The target is a class I SAM-dependent methyltransferase: MQDSAKTRYDSFAEFYDSWHDRWPANAKAYCVDTLAELANDQPVLELGVGTGRIALPLSLKGLHVSGVDNSIKMLDKLRAKPGGDRISTVCANFADVPVDGPFGLIYVVLSFGYLLTQEEQLGCFINASKKLTEDGSFVIQTVIPKSSIFNGAGSIDDLFDVPSTDDAETVMLLGSKTNLERQVIDQRVIVLNETGTQVYSHKLRYVWPSELDLMARIAGLKLHARWSNWRREPFTSQSPSQISVYKHG

The starting nanobody, numbered sequentially along its chain: EVQLVESGGGLVQAGGSLRLSCAASGFRLRGLNVYWYRQAPGKEREWVAAISGDGDPNYADSVKGRFTISRDNSKNTVYLQMNSLKPEDTAVYYCNVYSIGFIGMELDYWGQGTQVTVSS

This is the structural model for those sequences.
Amino acid sequence: MQDSAKTRYDSFAEFYDSWHDRWPANAKAYCVDTLAELANDQPVLELGVGTGRIALPLSLKGLHVSGVDNSIKMLDKLRAKPGGDRISTVCANFADVPVDGPFGLIYVVLSFGYLLTQEEQLGCFINASKKLTEDGSFVIQTVIPKSSIFNGAGSIDDLFDVPSTDDAETVMLLGSKTNLERQVIDQRVIVLNETGTQVYSHKLRYVWPSELDLMARIAGLKLHARWSNWRREPFTSQSPSQISVYKHG
Amino acid sequence: EVQLVESGGGLVQAGGSLRLSCAASGFRLRGLNVYWYRQAPGKEREWVAAISGDGDPNYADSVKGRFTISRDNSKNTVYLQMNSLKPEDTAVYYCNVYSIGFIGMELDYWGQGTQVTVSS
Repeated sequence: MQDSAKTRYDSFAEFYDSWHDRWPANAKAYCVDTLAELANDQPVLELGVGTGRIALPLSLKGLHVSGVDNSIKMLDKLRAKPGGDRISTVCANFADVPVDGPFGLIYVVLSFGYLLTQEEQLGCFINASKKLTEDGSFVIQTVIPKSSIFNGAGSIDDLFDVPSTDDAETVMLLGSKTNLERQVIDQRVIVLNETGTQVYSHKLRYVWPSELDLMARIAGLKLHARWSNWRREPFTSQSPSQISVYKHG
Repeated sequence: EVQLVESGGGLVQAGGSLRLSCAASGFRLRGLNVYWYRQAPGKEREWVAAISGDGDPNYADSVKGRFTISRDNSKNTVYLQMNSLKPEDTAVYYCNVYSIGFIGMELDYWGQGTQVTVSS
């Protein structure tokens, strides 16, 4: 069999689903329910659809869901899952929003930071704005970085445990280094066990709520709501992420 | 298996005290934010207190000065010390872990709850 670790995302795809599957699956229900409500029975587009962890449950609710991802390996895994043939997918940079609209809901869940420049992030807003229905929503969930990412040139954390039911002998470390000027975190996930060491690399660009709101304004969108979680609790200075809902004017 | 188990609830007279525990098994609480919520009959679930992964506490105004949240990472447990209890504190108390991990992992996990009843 050929080596399938040619791209960083392709390697990561195998780790990604395995890691997510080790945890109880109850966190997605609030997200799926909220997105279904915001869609208002209109067509939906997920930017950064990955292996379909949100798109598939949302499609099961009867919505017409399309997805964009730049990783063919992620999309292949999505299509292989039950119901995956019902999701229309495009392999592309999702900042281009390369799917004809209009959509009542366009959303990005924890993937917006994979757009590594402010220009790409702004471009995503502009392109999404053009593809929304008049009453449509553009919804972004993105992290609010912990203060630890500002601790100088780099850090290593040993806080990532493996659930005991899977493999108690596995240790996971997160190494990171932050470029504060570009707002880019370069991360290494290091998995240690008796069979060896695996290293997965990825980068993300974090964005402050006020910067995100300015991107929206340039794209002709206005903030409608901001939550700390998918239970719609108010966003505060202690929130670990923002969920920001934007609409036309 | 991943579990959060609350304990320490019960019946107590107004002005009394209880200490609730939230013990995790199958994963470490270290580094994760842990929250206490409560739900009284016929009411929406409301946030009560939180403790960050770094140990910083935060409280709802209705309990500030009466409740204290703390963590003991060596016992994989978070505590809620409830003093000067009032009948309006009567509720089922829930422990919640909510955190955003690396690679977009979102944790939003709940225990089963423990009943606190404060009689007048």

All structures and binding effects described here are predicted by computation rather than measured.

What happens if the binder's CDR3 has phenylalanine 102 changed to glutamate and methionine 105 to phenylalanine?

Prediction: Computed binding goes down, so the starting design remains the incumbent, the best so far. Phe102 lay against the target's Trp19, Met172 and Val189, whereas glutamate hydrogen-bonds to the Lys146 backbone. Position 105 leaves target His20 and Trp23 as the pose shifts. Putting a charge in place of nonpolar packing may be the cost.

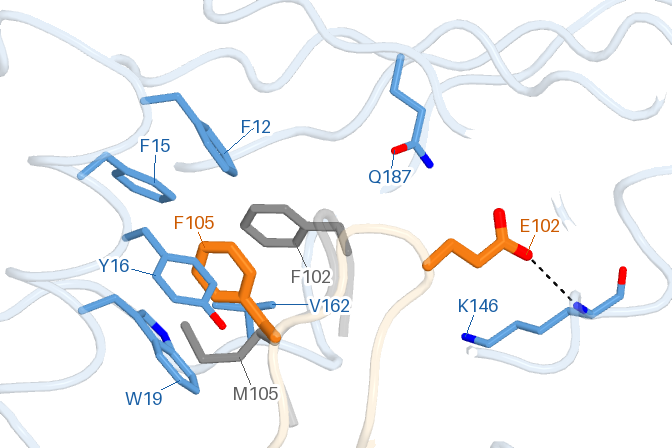
Phenylalanine 102 to glutamate and methionine 105 to phenylalanine, with the old binder overlaid on the new pose: old side chains gray, new ones orange, and target residues, including Trp19 and Lys146, blue. Only one of the repeated predictions is pictured each time, with dashes for its possible hydrogen bonds; the discussion ignores those that don't recur across predictions.

How does a candidate with tyrosine 98 to aspartate and methionine 105 to valine, both in CDR3, fare?

Prediction: It is predicted to bind far worse. Tyr98 rested on target Asn229 and Pro240, and Met105 on Trp19, His20 and Trp23. Shorter side chains may fall short of these surfaces, but no reliable pose emerges to show it.

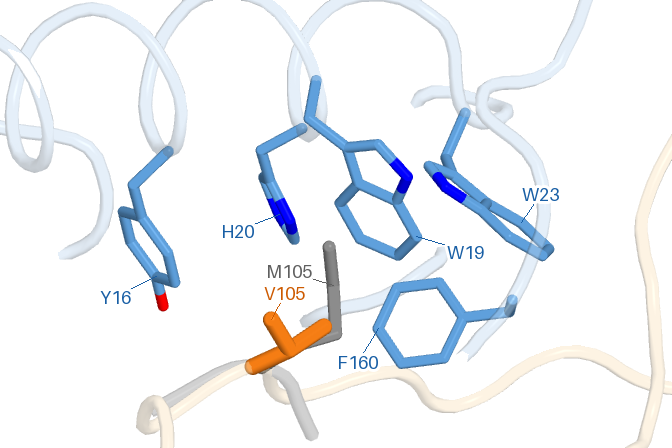
Methionine 105 to valine, near target Trp19, His20 and Trp23.

What about tyrosine 98 to histidine with isoleucine 100 to phenylalanine in CDR3?

Prediction: The pair is computed to be unfavorable. His98 keeps the tyrosine's partners, and Phe100 adds target Leu110 to Val143, Pro240 and Ser241. However, the binder's framework Tyr37 loses its hydrogen bonds to Arg231 and Glu233, which may outweigh the added packing.

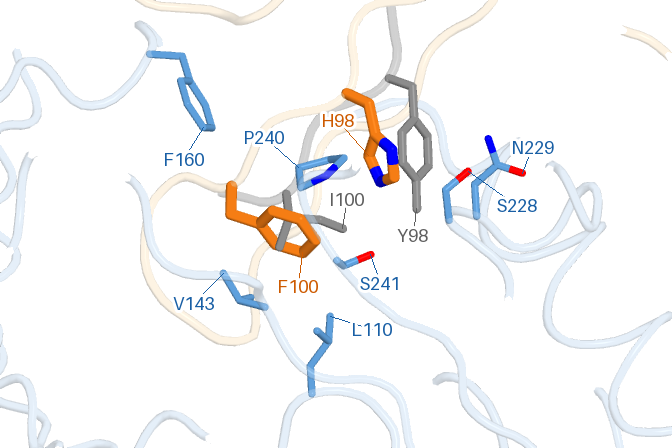
Tyrosine 98 to histidine and isoleucine 100 to phenylalanine, by target Leu110, Asn229 and Pro240.

What follows from glycine 26 to tyrosine in CDR1 and asparagine 96 to glutamate in CDR3?

Prediction: Predicted binding is much weaker. Gly26 only grazed target Val162 and Pro163, as Asn96 did Arg231. Glutamate might seem a natural partner for that arginine, but the candidate has no dependable pose, and contacts leave the result unexplained.

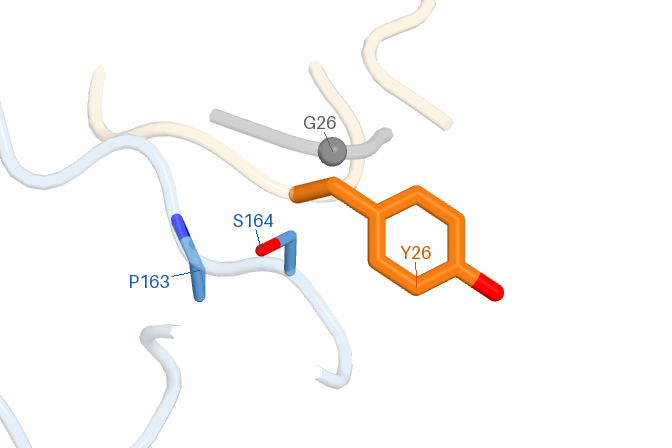
Glycine 26 to tyrosine, beside target Pro163 and Ser164.

Suppose CDR3 takes tyrosine 98 to arginine, leucine 107 to tyrosine and tyrosine 109 to arginine?

Prediction: Computed binding drops sharply, and the model cannot place the binder with confidence. The original residues touched uncharged target residues: Tyr98 met Asn229 and Pro240, Leu107 met Trp23, and Tyr109 met Pro24. Positive charges may suit these spots poorly.

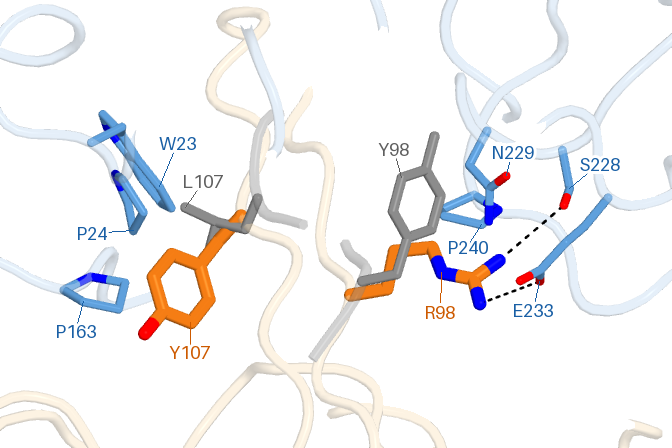
Tyrosine 98 to arginine and leucine 107 to tyrosine, near target Trp23 and Pro240.

What is the effect of glycine 101 to aspartate and tyrosine 109 to glutamine in CDR3?

Prediction: This candidate is predicted to bind better and becomes the incumbent. Asp101 brushes target Val143 and Leu159, where glycine had no steady partner, and Gln109 stays on Pro24. The benefit may be indirect: binder Asn96 gains a hydrogen bond to Arg231, and Phe102 trades Val189 for Val143 and Pro145.

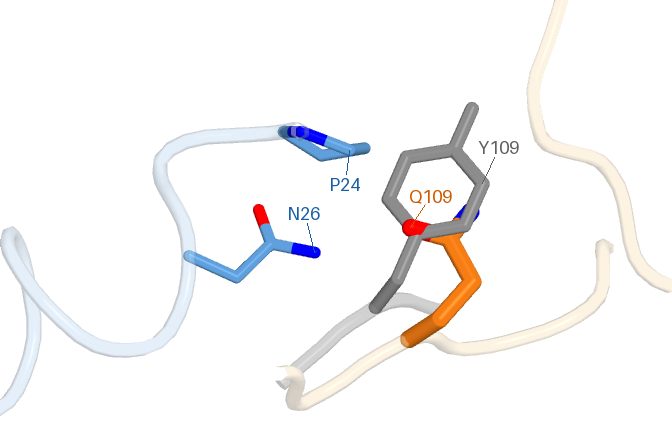
Tyrosine 109 to glutamine, beside target Pro24 and Asn26.

How do tyrosine 98 to isoleucine, isoleucine 103 to phenylalanine and glycine 104 to aspartate, all in CDR3, compare?

Prediction: Computed binding goes up, and all three carry forward. Ile98 keeps target Asn229 but releases Pro240. Phe103 retains Trp19 and Val189, exchanges His202 for Phe15, Met172 and Tyr200, and hydrogen-bonds to His20 through its backbone. Where glycine hardly touched the target, Asp104 meets Leu110 and hydrogen-bonds to Tyr114. A ring among aromatic neighbors and an acceptor for the tyrosine hydroxyl plausibly both help.

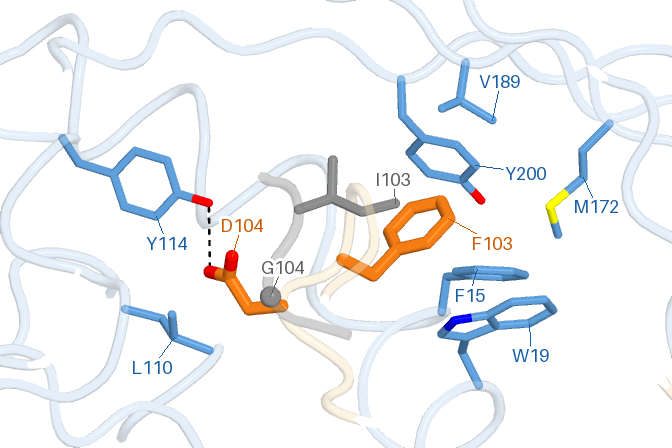
Isoleucine 103 to phenylalanine and glycine 104 to aspartate, among target Phe15, Trp19, Tyr114 and Tyr200.

What comes of asparagine 33 to isoleucine in CDR1 with phenylalanine 102 to tyrosine in CDR3?

Prediction: The combination is computed to be highly unfavorable and yields no trustworthy pose. Isoleucine cannot reproduce Asn33's hydrogen bond to the target's Gln238 backbone. Phe102 was nestled among target residues including Phe12, Val189, Tyr200 and His202, where an extra hydroxyl may not fit.

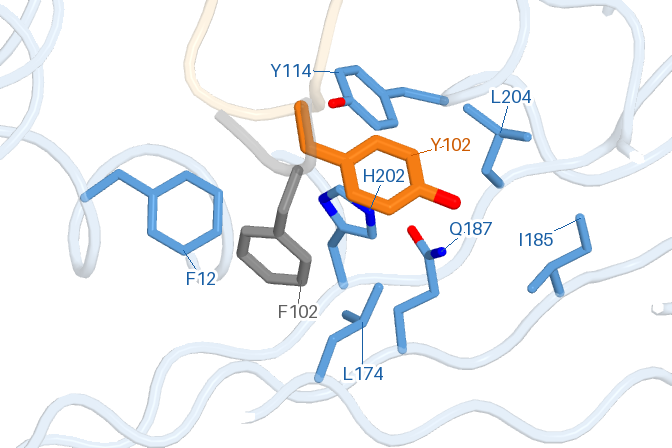
Phenylalanine 102 to tyrosine, overlaid on the earlier design's pose near target Phe12, Gln187 and His202.

What if CDR3 has isoleucine 100 changed to valine and aspartate 101 to alanine?

Prediction: Predicted binding is weaker. Val100 keeps target Leu110 but swaps Val143 for Pro240. Alanine cannot make the hydrogen bond that Asp101 now has with target Trp19, and binder Phe102 slips off Gln187, Arg188 and Tyr200. Trimming these side chains may unsettle the loop.

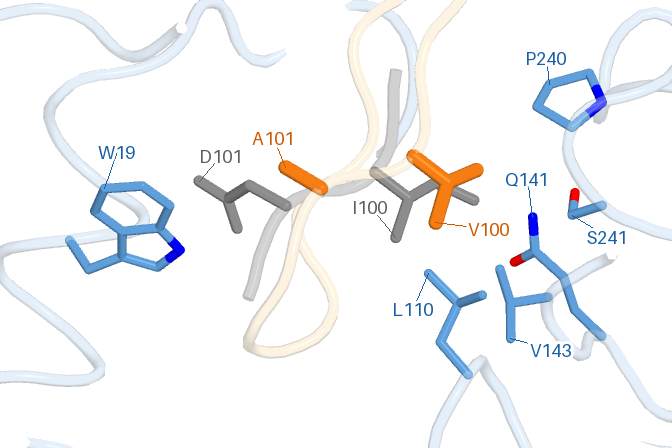
Isoleucine 100 to valine and aspartate 101 to alanine, near target Trp19, Leu110 and Val143.

How does the binder respond to arginine 28 to alanine in CDR1, aspartate 54 to leucine in CDR2 and aspartate 104 to leucine in CDR3?

Prediction: Computed binding falls steeply. Position 28 touches the target only lightly either way. Leu54 loses the hydrogen bond to target Ser147, and Leu104 lies against Leu110, Tyr114 and Leu204 without bonding to Tyr114. Nonpolar contact apparently fails to repay the lost hydrogen bonds.

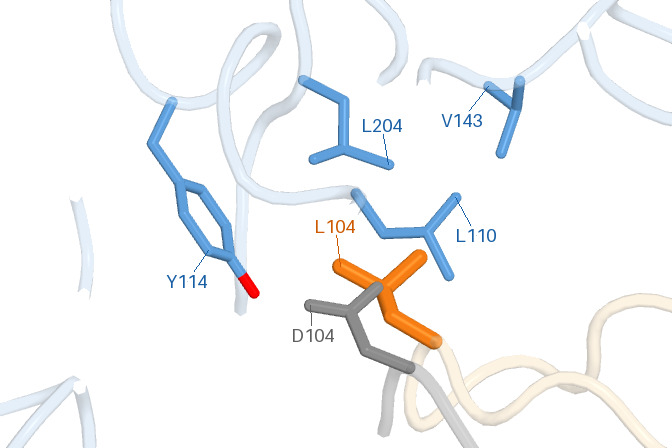
Aspartate 104 to leucine, by target Leu110, Tyr114 and Leu204.

What results from leucine 32 to alanine in CDR1 and methionine 105 to histidine in CDR3?

Prediction: Predicted binding is stronger, making this the incumbent. Position 32 has no steady target partner before or after. His105 keeps target His20 and Trp23 but leaves Trp19, while binder Asp56 replaces Tyr35 in hydrogen-bonding to Gln238. Histidine's ring may suit its aromatic neighbors, though the contacts do not clearly explain the gain.

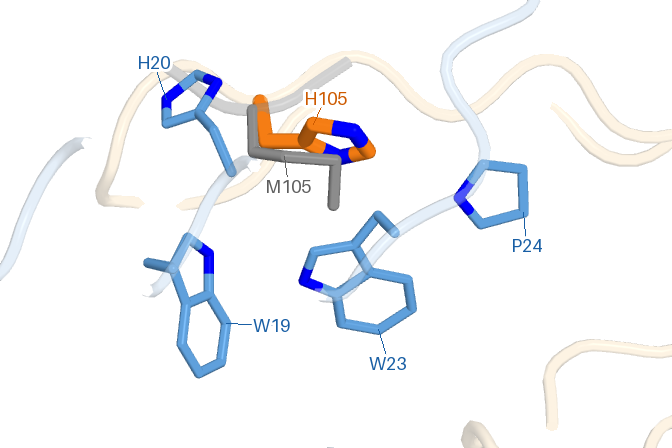
Methionine 105 to histidine, beside target His20 and Trp23.

What about phenylalanine 27 to tryptophan, arginine 28 to leucine and glycine 31 to arginine, all in CDR1?

Prediction: The candidate is predicted to bind much worse. Trp27 extends its contact beyond target Trp23 to Asp161, Val162 and Pro163, and Arg31 adds salt bridges to Asp157 and Asp161. But Leu28 forfeits Arg28's salt bridge to Asp158 and its contact with Phe160, and binder Val2 leaves Trp23 and Pro24. The position of a charge may matter more than its mere presence.

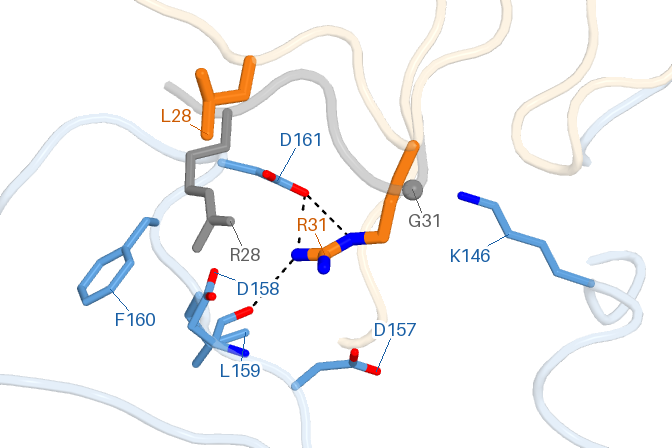
Arginine 28 to leucine and glycine 31 to arginine, near target Asp157, Asp158 and Asp161.

How do arginine 28 to lysine in CDR1 and aspartate 54 to tyrosine in CDR2 turn out?

Prediction: Together they are computed to be strongly unfavorable. Lys28 keeps the charge yet loses target Asp158 and Phe160, perhaps for want of arginine's reach. Tyr54 gives up hydrogen bonds to the side chain and backbone of target Ser147, instead touching Lys146 and bonding to Ser148.

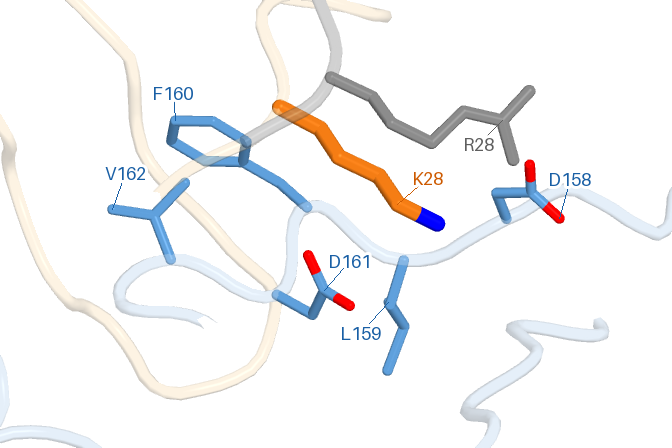
Arginine 28 to lysine, near target Asp158, Phe160 and Asp161.

What happens with glycine 26 to aspartate in CDR1 and leucine 107 to glycine in CDR3?

Prediction: Computed binding goes down a long way. Position 26, previously skimming target Pro163, gains a hydrogen bond from its backbone to Arg22. Gly107 loses leucine's hold on target Pro24, which binder Val2 also leaves. Uncovering that proline or stiffening position 26 could be responsible.

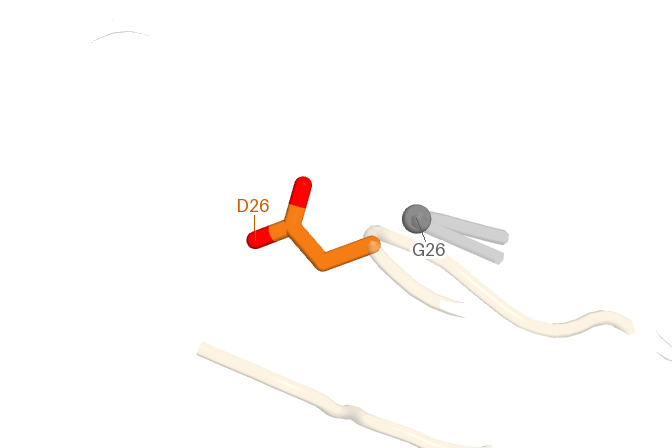
Glycine 26 to aspartate, with no target residue close enough to be drawn.

What is the effect of isoleucine 100 to threonine and aspartate 104 to lysine in CDR3?

Prediction: Predicted binding is far weaker. Thr100 keeps target Leu110 but loses Val143. Lys104 hydrogen-bonds to target Tyr16 and Ser111 instead of Tyr114, and binder Asp101 loses its bond to Trp19. The long, positive side chain may displace the loop.

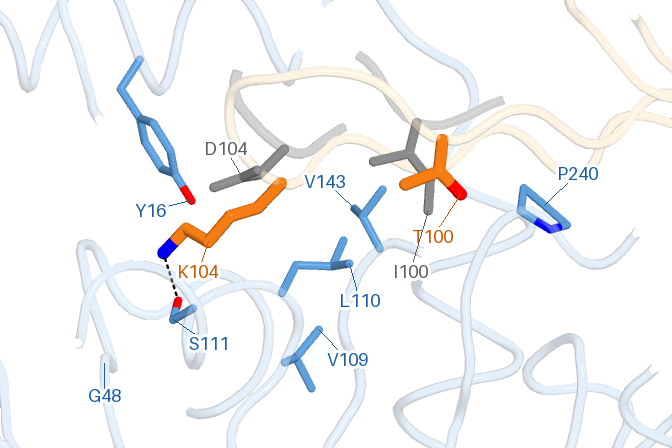
Isoleucine 100 to threonine and aspartate 104 to lysine, near target Tyr16, Leu110, Ser111 and Val143.

The best design overall is the incumbent that introduced Ala32 and His105, and it also carries Ile98, Asp101, Phe103, Asp104 and Gln109. It is predicted to bind far better than the start, with a confidently modelled interface.

Its sequence is: EVQLVESGGGLVQAGGSLRLSCAASGFRLRGANVYWYRQAPGKEREWVAAISGDGDPNYADSVKGRFTISRDNSKNTVYLQMNSLKPEDTAVYYCNVISIDFFDHELDQWGQGTQVTVSS

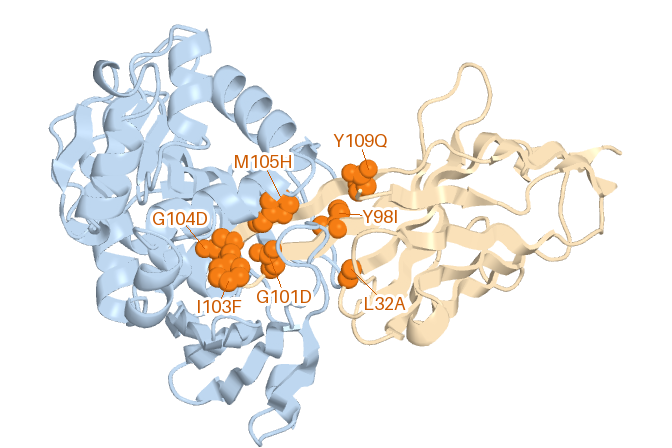
The whole final complex, with the target pale blue, the binder pale orange and side chains that differ from the start as orange spheres.

Since replacements always came in groups, lessons about single positions are inferences. The predictions favor a CDR3 with phenylalanines at 102 and 103 against the target's Val189 and Tyr200, isoleucine at 100 on Leu110 and Val143, and isoleucine at 98 by Asn229. They also favor histidine at 105 beside target His20 and Trp23, and leucine at 107 on Pro24.

Around this packing, the predictions favor well-placed polar partners: binder Asp101 for target Trp19, Asp104 for Tyr114, Asp54 for Ser147, Asn33 for Gln238, Arg28 for Asp158, and Asn96 and Asp108 for Arg231. They argue against charges at 98 or 102, resizing Ile100, replacing Gly26, and giving up these polar partners for bulk or a substitute charge.